Design review of a minibinder against the EUG1 thioredoxin domain

The surface this binder covered on the thioredoxin domain of EUG1, a protein disulfide-isomerase from Saccharomyces cerevisiae, centred on a short helix with an exposed methionine and leucine. Around it lay several loops and part of another helix.

Target sequence: TPGSDLLVLTEKKFKSFIESHPLVLVEFFAPWCLHSQILRPHLEEAASILKEHNVPVVQIDCEANSMVCLQQTINTYPTLKIFKNGRIFDGQVYRGVKITDEITQYMIQLYE

Starting binder, 63 residues: GEYVLTEDQREYFEDFLEEYLDKIRNGEITLEELEEKLRKYGEIGHRALAEFVIREFREALAQ

This is the structural model for those sequences.
Amino acid sequence: TPGSDLLVLTEKKFKSFIESHPLVLVEFFAPWCLHSQILRPHLEEAASILKEHNVPVVQIDCEANSMVCLQQTINTYPTLKIFKNGRIFDGQVYRGVKITDEITQYMIQLYE
Amino acid sequence: GEYVLTEDQREYFEDFLEEYLDKIRNGEITLEELEEKLRKYGEIGHRALAEFVIREFREALAQ
């Protein structure tokens, strides 16, 4: 939304976006998934914090962008992946606790 | 065809196919490993797309 630092990507723009940023956090979600809905406010807050560190946080709706989510071999929602150095085929699954402070601390340590 | 890709899906898929064929040929992953992962995605609601892509990989490697 206009007031959120959490970006929305489509499969048309996914590759170019990842390739142009050294570190990106991506949420792969489904709008009907309760766990994805619960994560949303934490991820919005994390996006605002991580913007200060030039680490974009983006969402991909797997119902609308199924090819990207297939390529990324998503098997549960939500899935958070970390993309480093522009490599769209080497994303690492974030396996920590999915709350603002844990996400942001982890991502900042990778960049710094 | 049974499954029809959009123009955006096709462009993305061509890059996907090229990259992963290279990974299979270089031994970084096996076709079996990739198929298993693609089928798992298909199980969460996108079976027709997953089966289409698996078929494309099999055909590309069989040539």

All structures and binding outcomes here were computed by a predictive model, not measured.

The first trial paired I44A with H46N, and predicted binding was weaker than at the start. Binder I44 had packed against target N75 and Y77, and binder H46 against target E63 and S66. The variant could not be placed reliably, so loss of that packing was only a plausible cause. The start remained the working design.

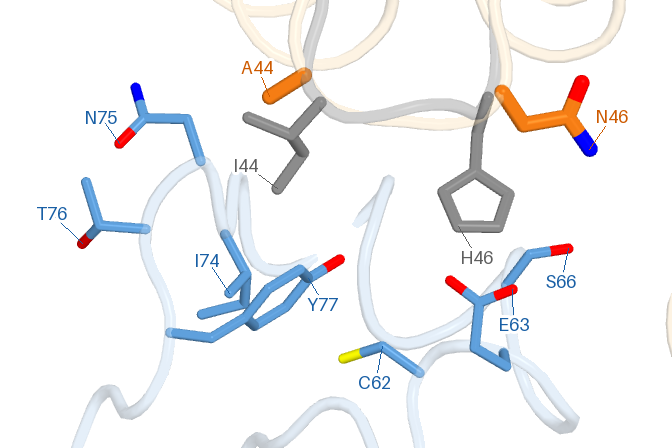
I44A and H46N near target E63, S66, N75 and Y77, with old side chains gray, new ones orange and target residues blue. These views use one predicted model apiece and draw its polar contacts as dashes; the description keeps to bonds found in a majority of the models.

According to the model, I44L alone likely enhanced binding greatly. On the binder's second helix, leucine kept the contacts with target N75 and Y77 and also reached I74. Branching farther from the backbone may have fitted this target loop better. I44L entered the working design.

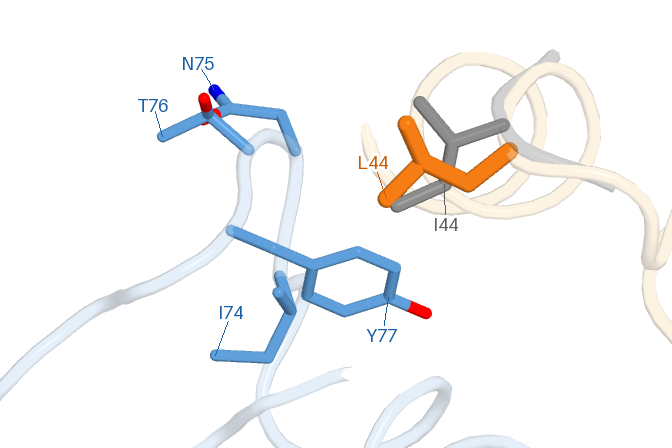
I44L beside target I74, N75 and Y77.

The F16T and K37Q variant performed far worse in prediction than the working design. On the binder's first helix, F16 had lain against target L70 and Q71. Threonine hydrogen-bonded to Q71 and touched target K15, I88 and F89, but left L70. Since binder position 37 still met target T73, lost cover over L70 seemed the likelier cause.

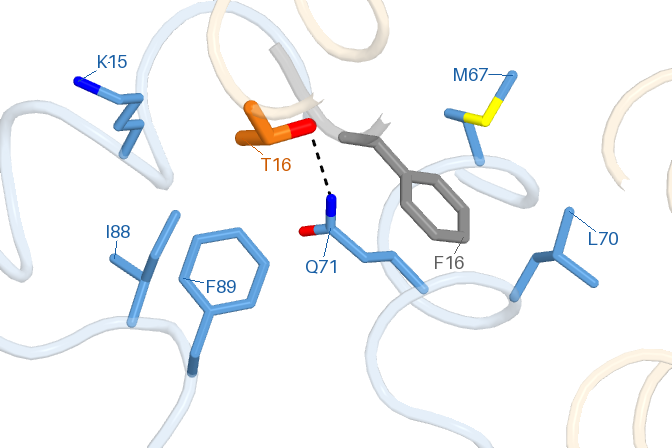
F16T among target K15, L70, Q71 and F89.

Together, F16Q, E19G and Y41N appeared to compromise modelled binding severely. The old side chains had covered much of the target's central helix, along with its I74 and F89. No dependable structure emerged, though smaller polar residues and glycine would presumably cover those nonpolar surfaces poorly.

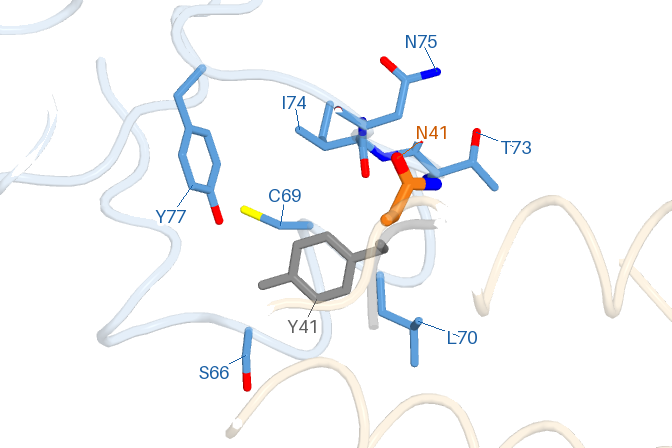
Y41N, laid onto the earlier design's pose, near target S66, C69, L70 and I74.

For D8P, E19L and L49I, the computed verdict was destabilizing for binding. Binder L19 still touched target F89, and binder I49 still met target S66, M67 and L70. Position 8 lost only a glancing contact with target K12. These contacts did not explain the decline, and new hydrogen bonds to target S66 did not prevent it.

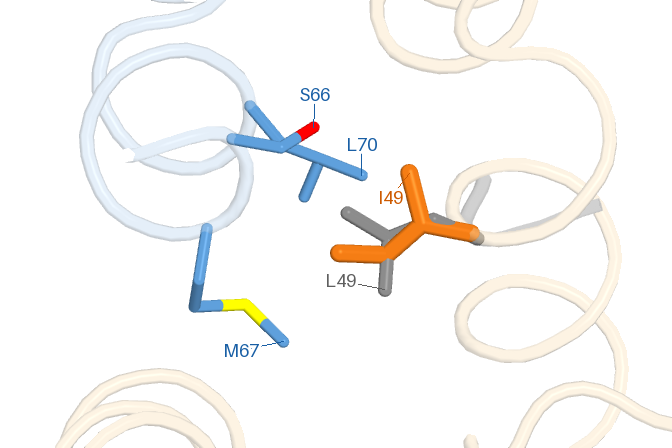
L49I facing target S66, M67 and L70.

With F16S and Y41I in place, the binder was predicted to fall far short of the working design. Both changes removed aromatic rings that had rested on target L70. That may have left it poorly covered, but the variant's placement was too uncertain to tell.

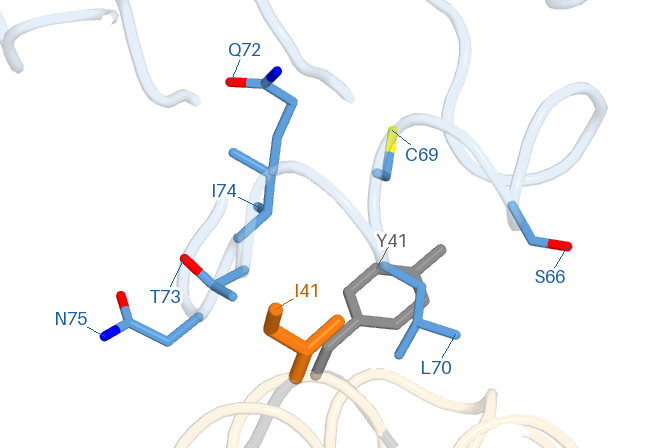
Y41I, laid onto the earlier design's pose, beside target C69, L70 and I74.

Next came E19V with A50M, whose predicted binding was much weaker than the working design's. Binder position 19 stayed on target F89, and position 50, on the third helix, still only grazed target L70. The contacts offered no clear explanation, although valine generally suits helices less well than glutamate.

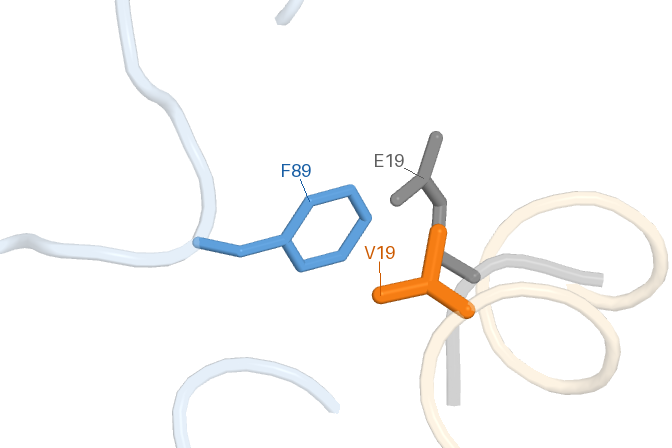
E19V next to target F89.

The model indicated that E19Y, Y20K and Y41F likely enhanced binding by a wide margin. Binder Y19 packed against target F89, while position 20 let go of it. Binder F41 kept tyrosine's packing on target S66, C69, L70 and I74 without its hydrogen bond to the target's C62 backbone. This trial could not apportion credit, and all three changes joined the working design.

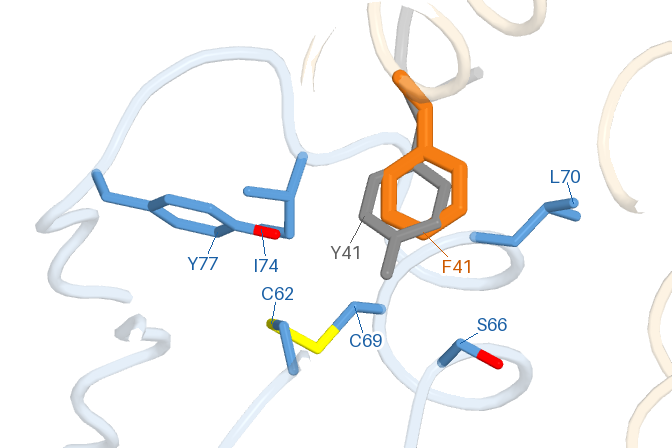
Y41F among target C62, S66, C69, L70 and I74.

The reversal F41Y performed far worse in the model than this new working design. Tyrosine packed against the same residues and added a hydrogen bond to the target's S66 backbone. This isolated the hydroxyl as unfavorable here, perhaps because the bond did not repay the cost of burying a polar group.

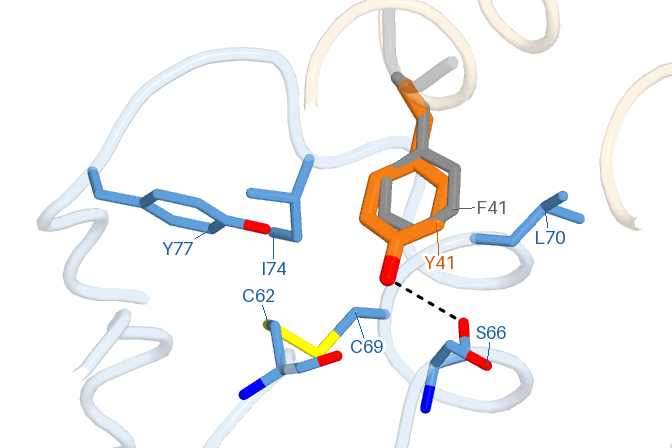
F41Y beside target S66, C69, L70 and I74.

Q9W appeared to compromise predicted binding badly. Binder Q9 had rested on target M67, whereas tryptophan found no stable partner, and binder F13 lost M67 too. The bulky ring may have unsettled this part of the first helix.

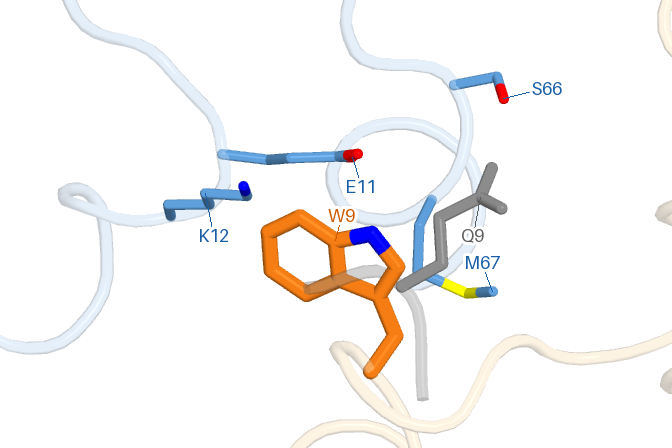
Q9W near target E11, K12 and M67.

The pair F16W and L49M was computed to destabilize binding. Binder M49 kept leucine's partners, but W16 gave up target L70 and T73 while gaining F89 and a hydrogen bond to the Q71 backbone. Binder Y12 also lost its hydrogen bonds to the target backbone, suggesting that the larger ring shifted the first helix.

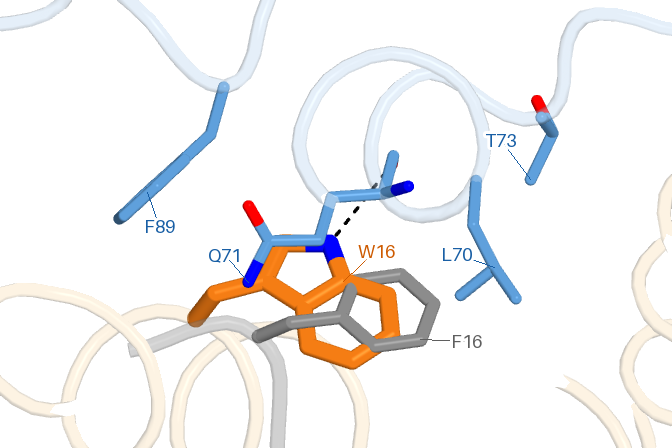
F16W among target L70, Q71, T73 and F89.

Carrying D15Y and L38F, the binder appeared roughly to match the working design in predicted binding. Binder position 15 traded a salt bridge with target K15 for packing on K15, I88 and F89, while binder position 38 stayed on target L70. Gains and losses may have cancelled, and neither change was kept.

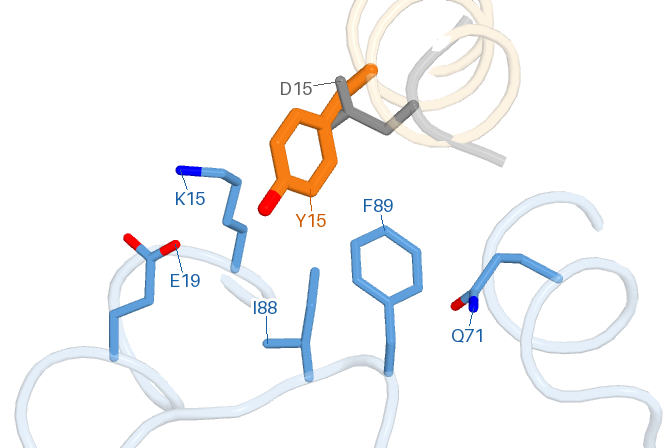
D15Y near target K15, I88 and F89.

For the F16P and Y19H variant, expected binding was far weaker than the working design's. Binder H19 still met target F89, but P16 lost target L70 and T73, touching only Q71 and F89. Proline also lacks the backbone hydrogen that a helix relies on, so distortion may have contributed.

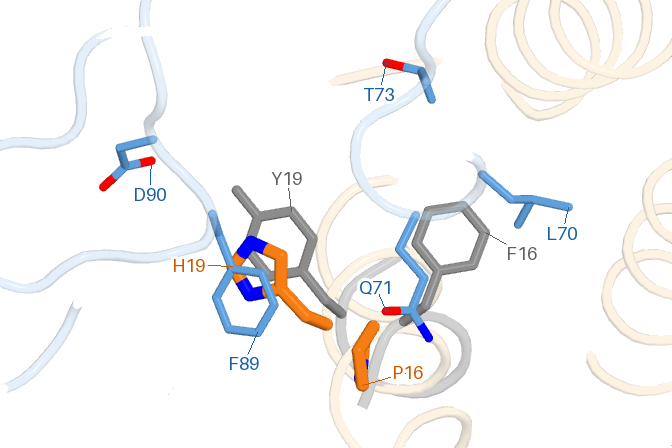
F16P and Y19H beside target L70, Q71, T73 and F89.

Q9E with F16M likely enhanced binding, by the model's account. Binder M16 lost target T73 but held L70 and Q71, plausibly because a flexible nonpolar chain could replace the ring. Binder E9 stayed on target M67, despite sitting near the like charge of target E11. Neither change was tested alone, and both entered the working design.

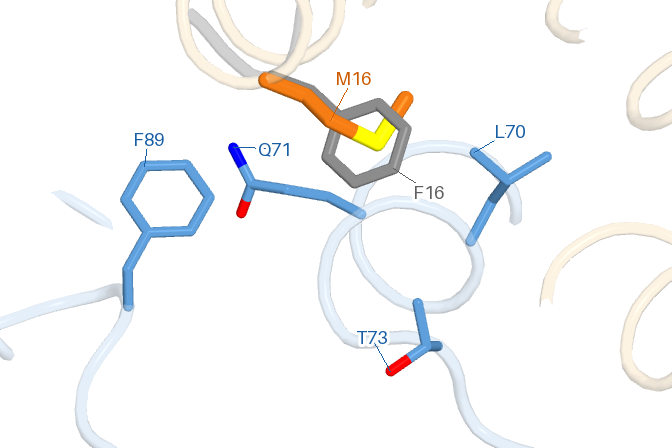
F16M facing target L70, Q71 and T73.

The variant with E9M, Y12I and F41I performed worse in prediction than the updated working design. Binder M9 kept target M67. Isoleucine at binder position 12 lost packing on target F14 and K15 and hydrogen bonds to the target backbone at E11 and K15. Binder I41 left the central helix for target T73, I74 and N75. Either lost ring could have mattered.

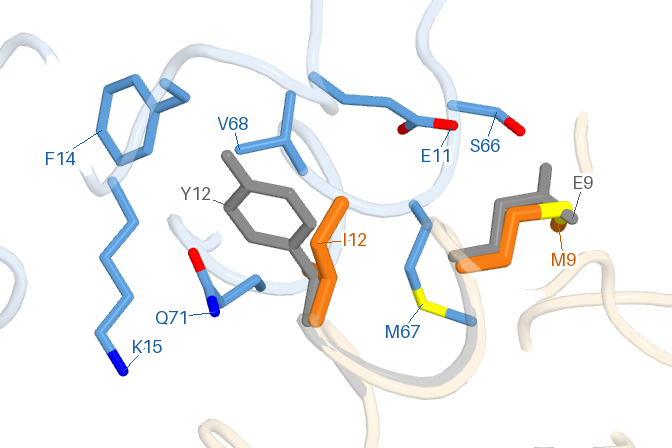
Y12I and E9M near target E11, F14, K15, M67 and Q71.

Y12S with F41I appeared to compromise computed binding heavily. Binder S12 made hydrogen bonds with target E11 and Q71 but retained none of tyrosine's packing, and binder I41 lost target S66, C69 and I74. The steeper decline than in the previous trial suggested that bulk at position 12 mattered, although position 9 also differed.

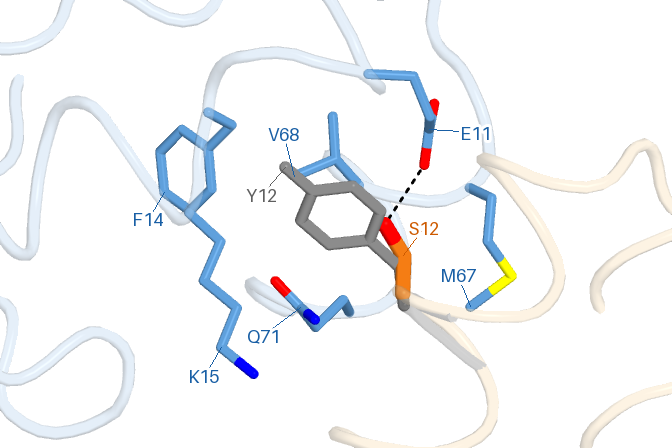
Y12S among target E11, F14, K15, V68 and Q71.

The combination of D8G, D15N and A50L was predicted to be strongly destabilizing for binding. Binder D8 and D15 had formed salt bridges with target K12 and K15, respectively. Both vanished, as did the bridge from binder E11 to target K15, while binder L50 merely brushed target L70. Lost charge pairing seemed the likely cause, despite a new hydrogen bond from binder N15 to target Q71. Glycine may also have loosened the helix.

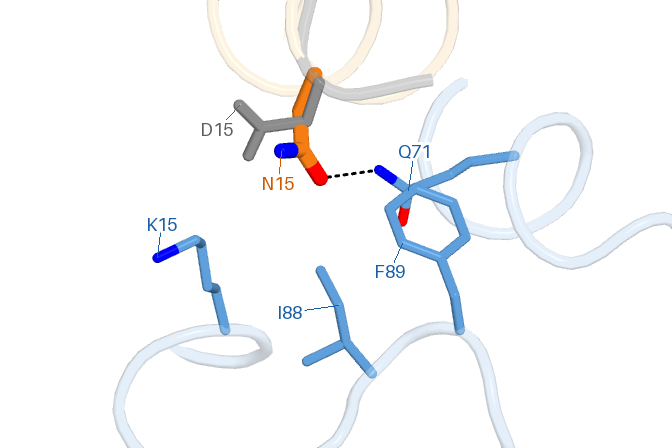
D15N beside target K15, Q71 and F89.

The best design overall carried Q9E, F16M, E19Y, Y20K, Y41F and I44L. It was predicted to bind far better than the start, with a confidently modelled interface.

Final sequence: GEYVLTEDEREYFEDMLEYKLDKIRNGEITLEELEEKLRKFGELGHRALAEFVIREFREALAQ

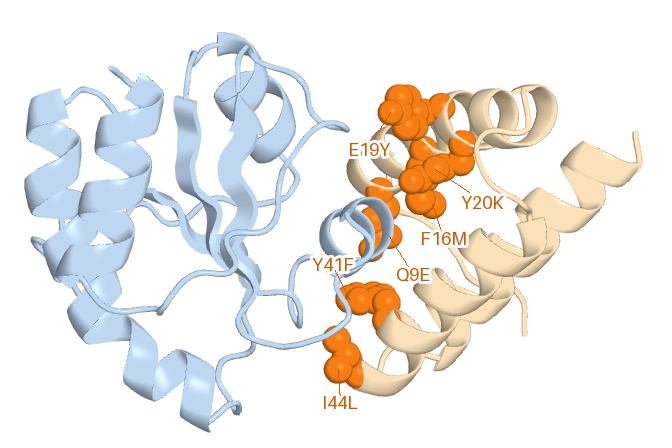
The final complex, with the target pale blue, the binder pale orange and the side chains that differ from the start as orange spheres.

The predictions favored nonpolar cover over target M67, supplied by binder L5, F13 and L49, and over target L70, supplied by binder M16, L38, F41, L49 and V53. The clearest preferences, each isolated by a single change, were leucine over isoleucine at binder position 44 and phenylalanine over tyrosine at 41. Combined changes suggested that position 16 needed a nonpolar side chain reaching target L70, such as methionine or phenylalanine. They also pointed to binder Y12 against target F14 and V68, binder Y19 against target F89, and acidic side chains facing target K12 and K15. The predictions disfavored tryptophan at binder position 9 and, less directly, polar residues, proline or tryptophan at 16 and loss of the rings at 12 and 41.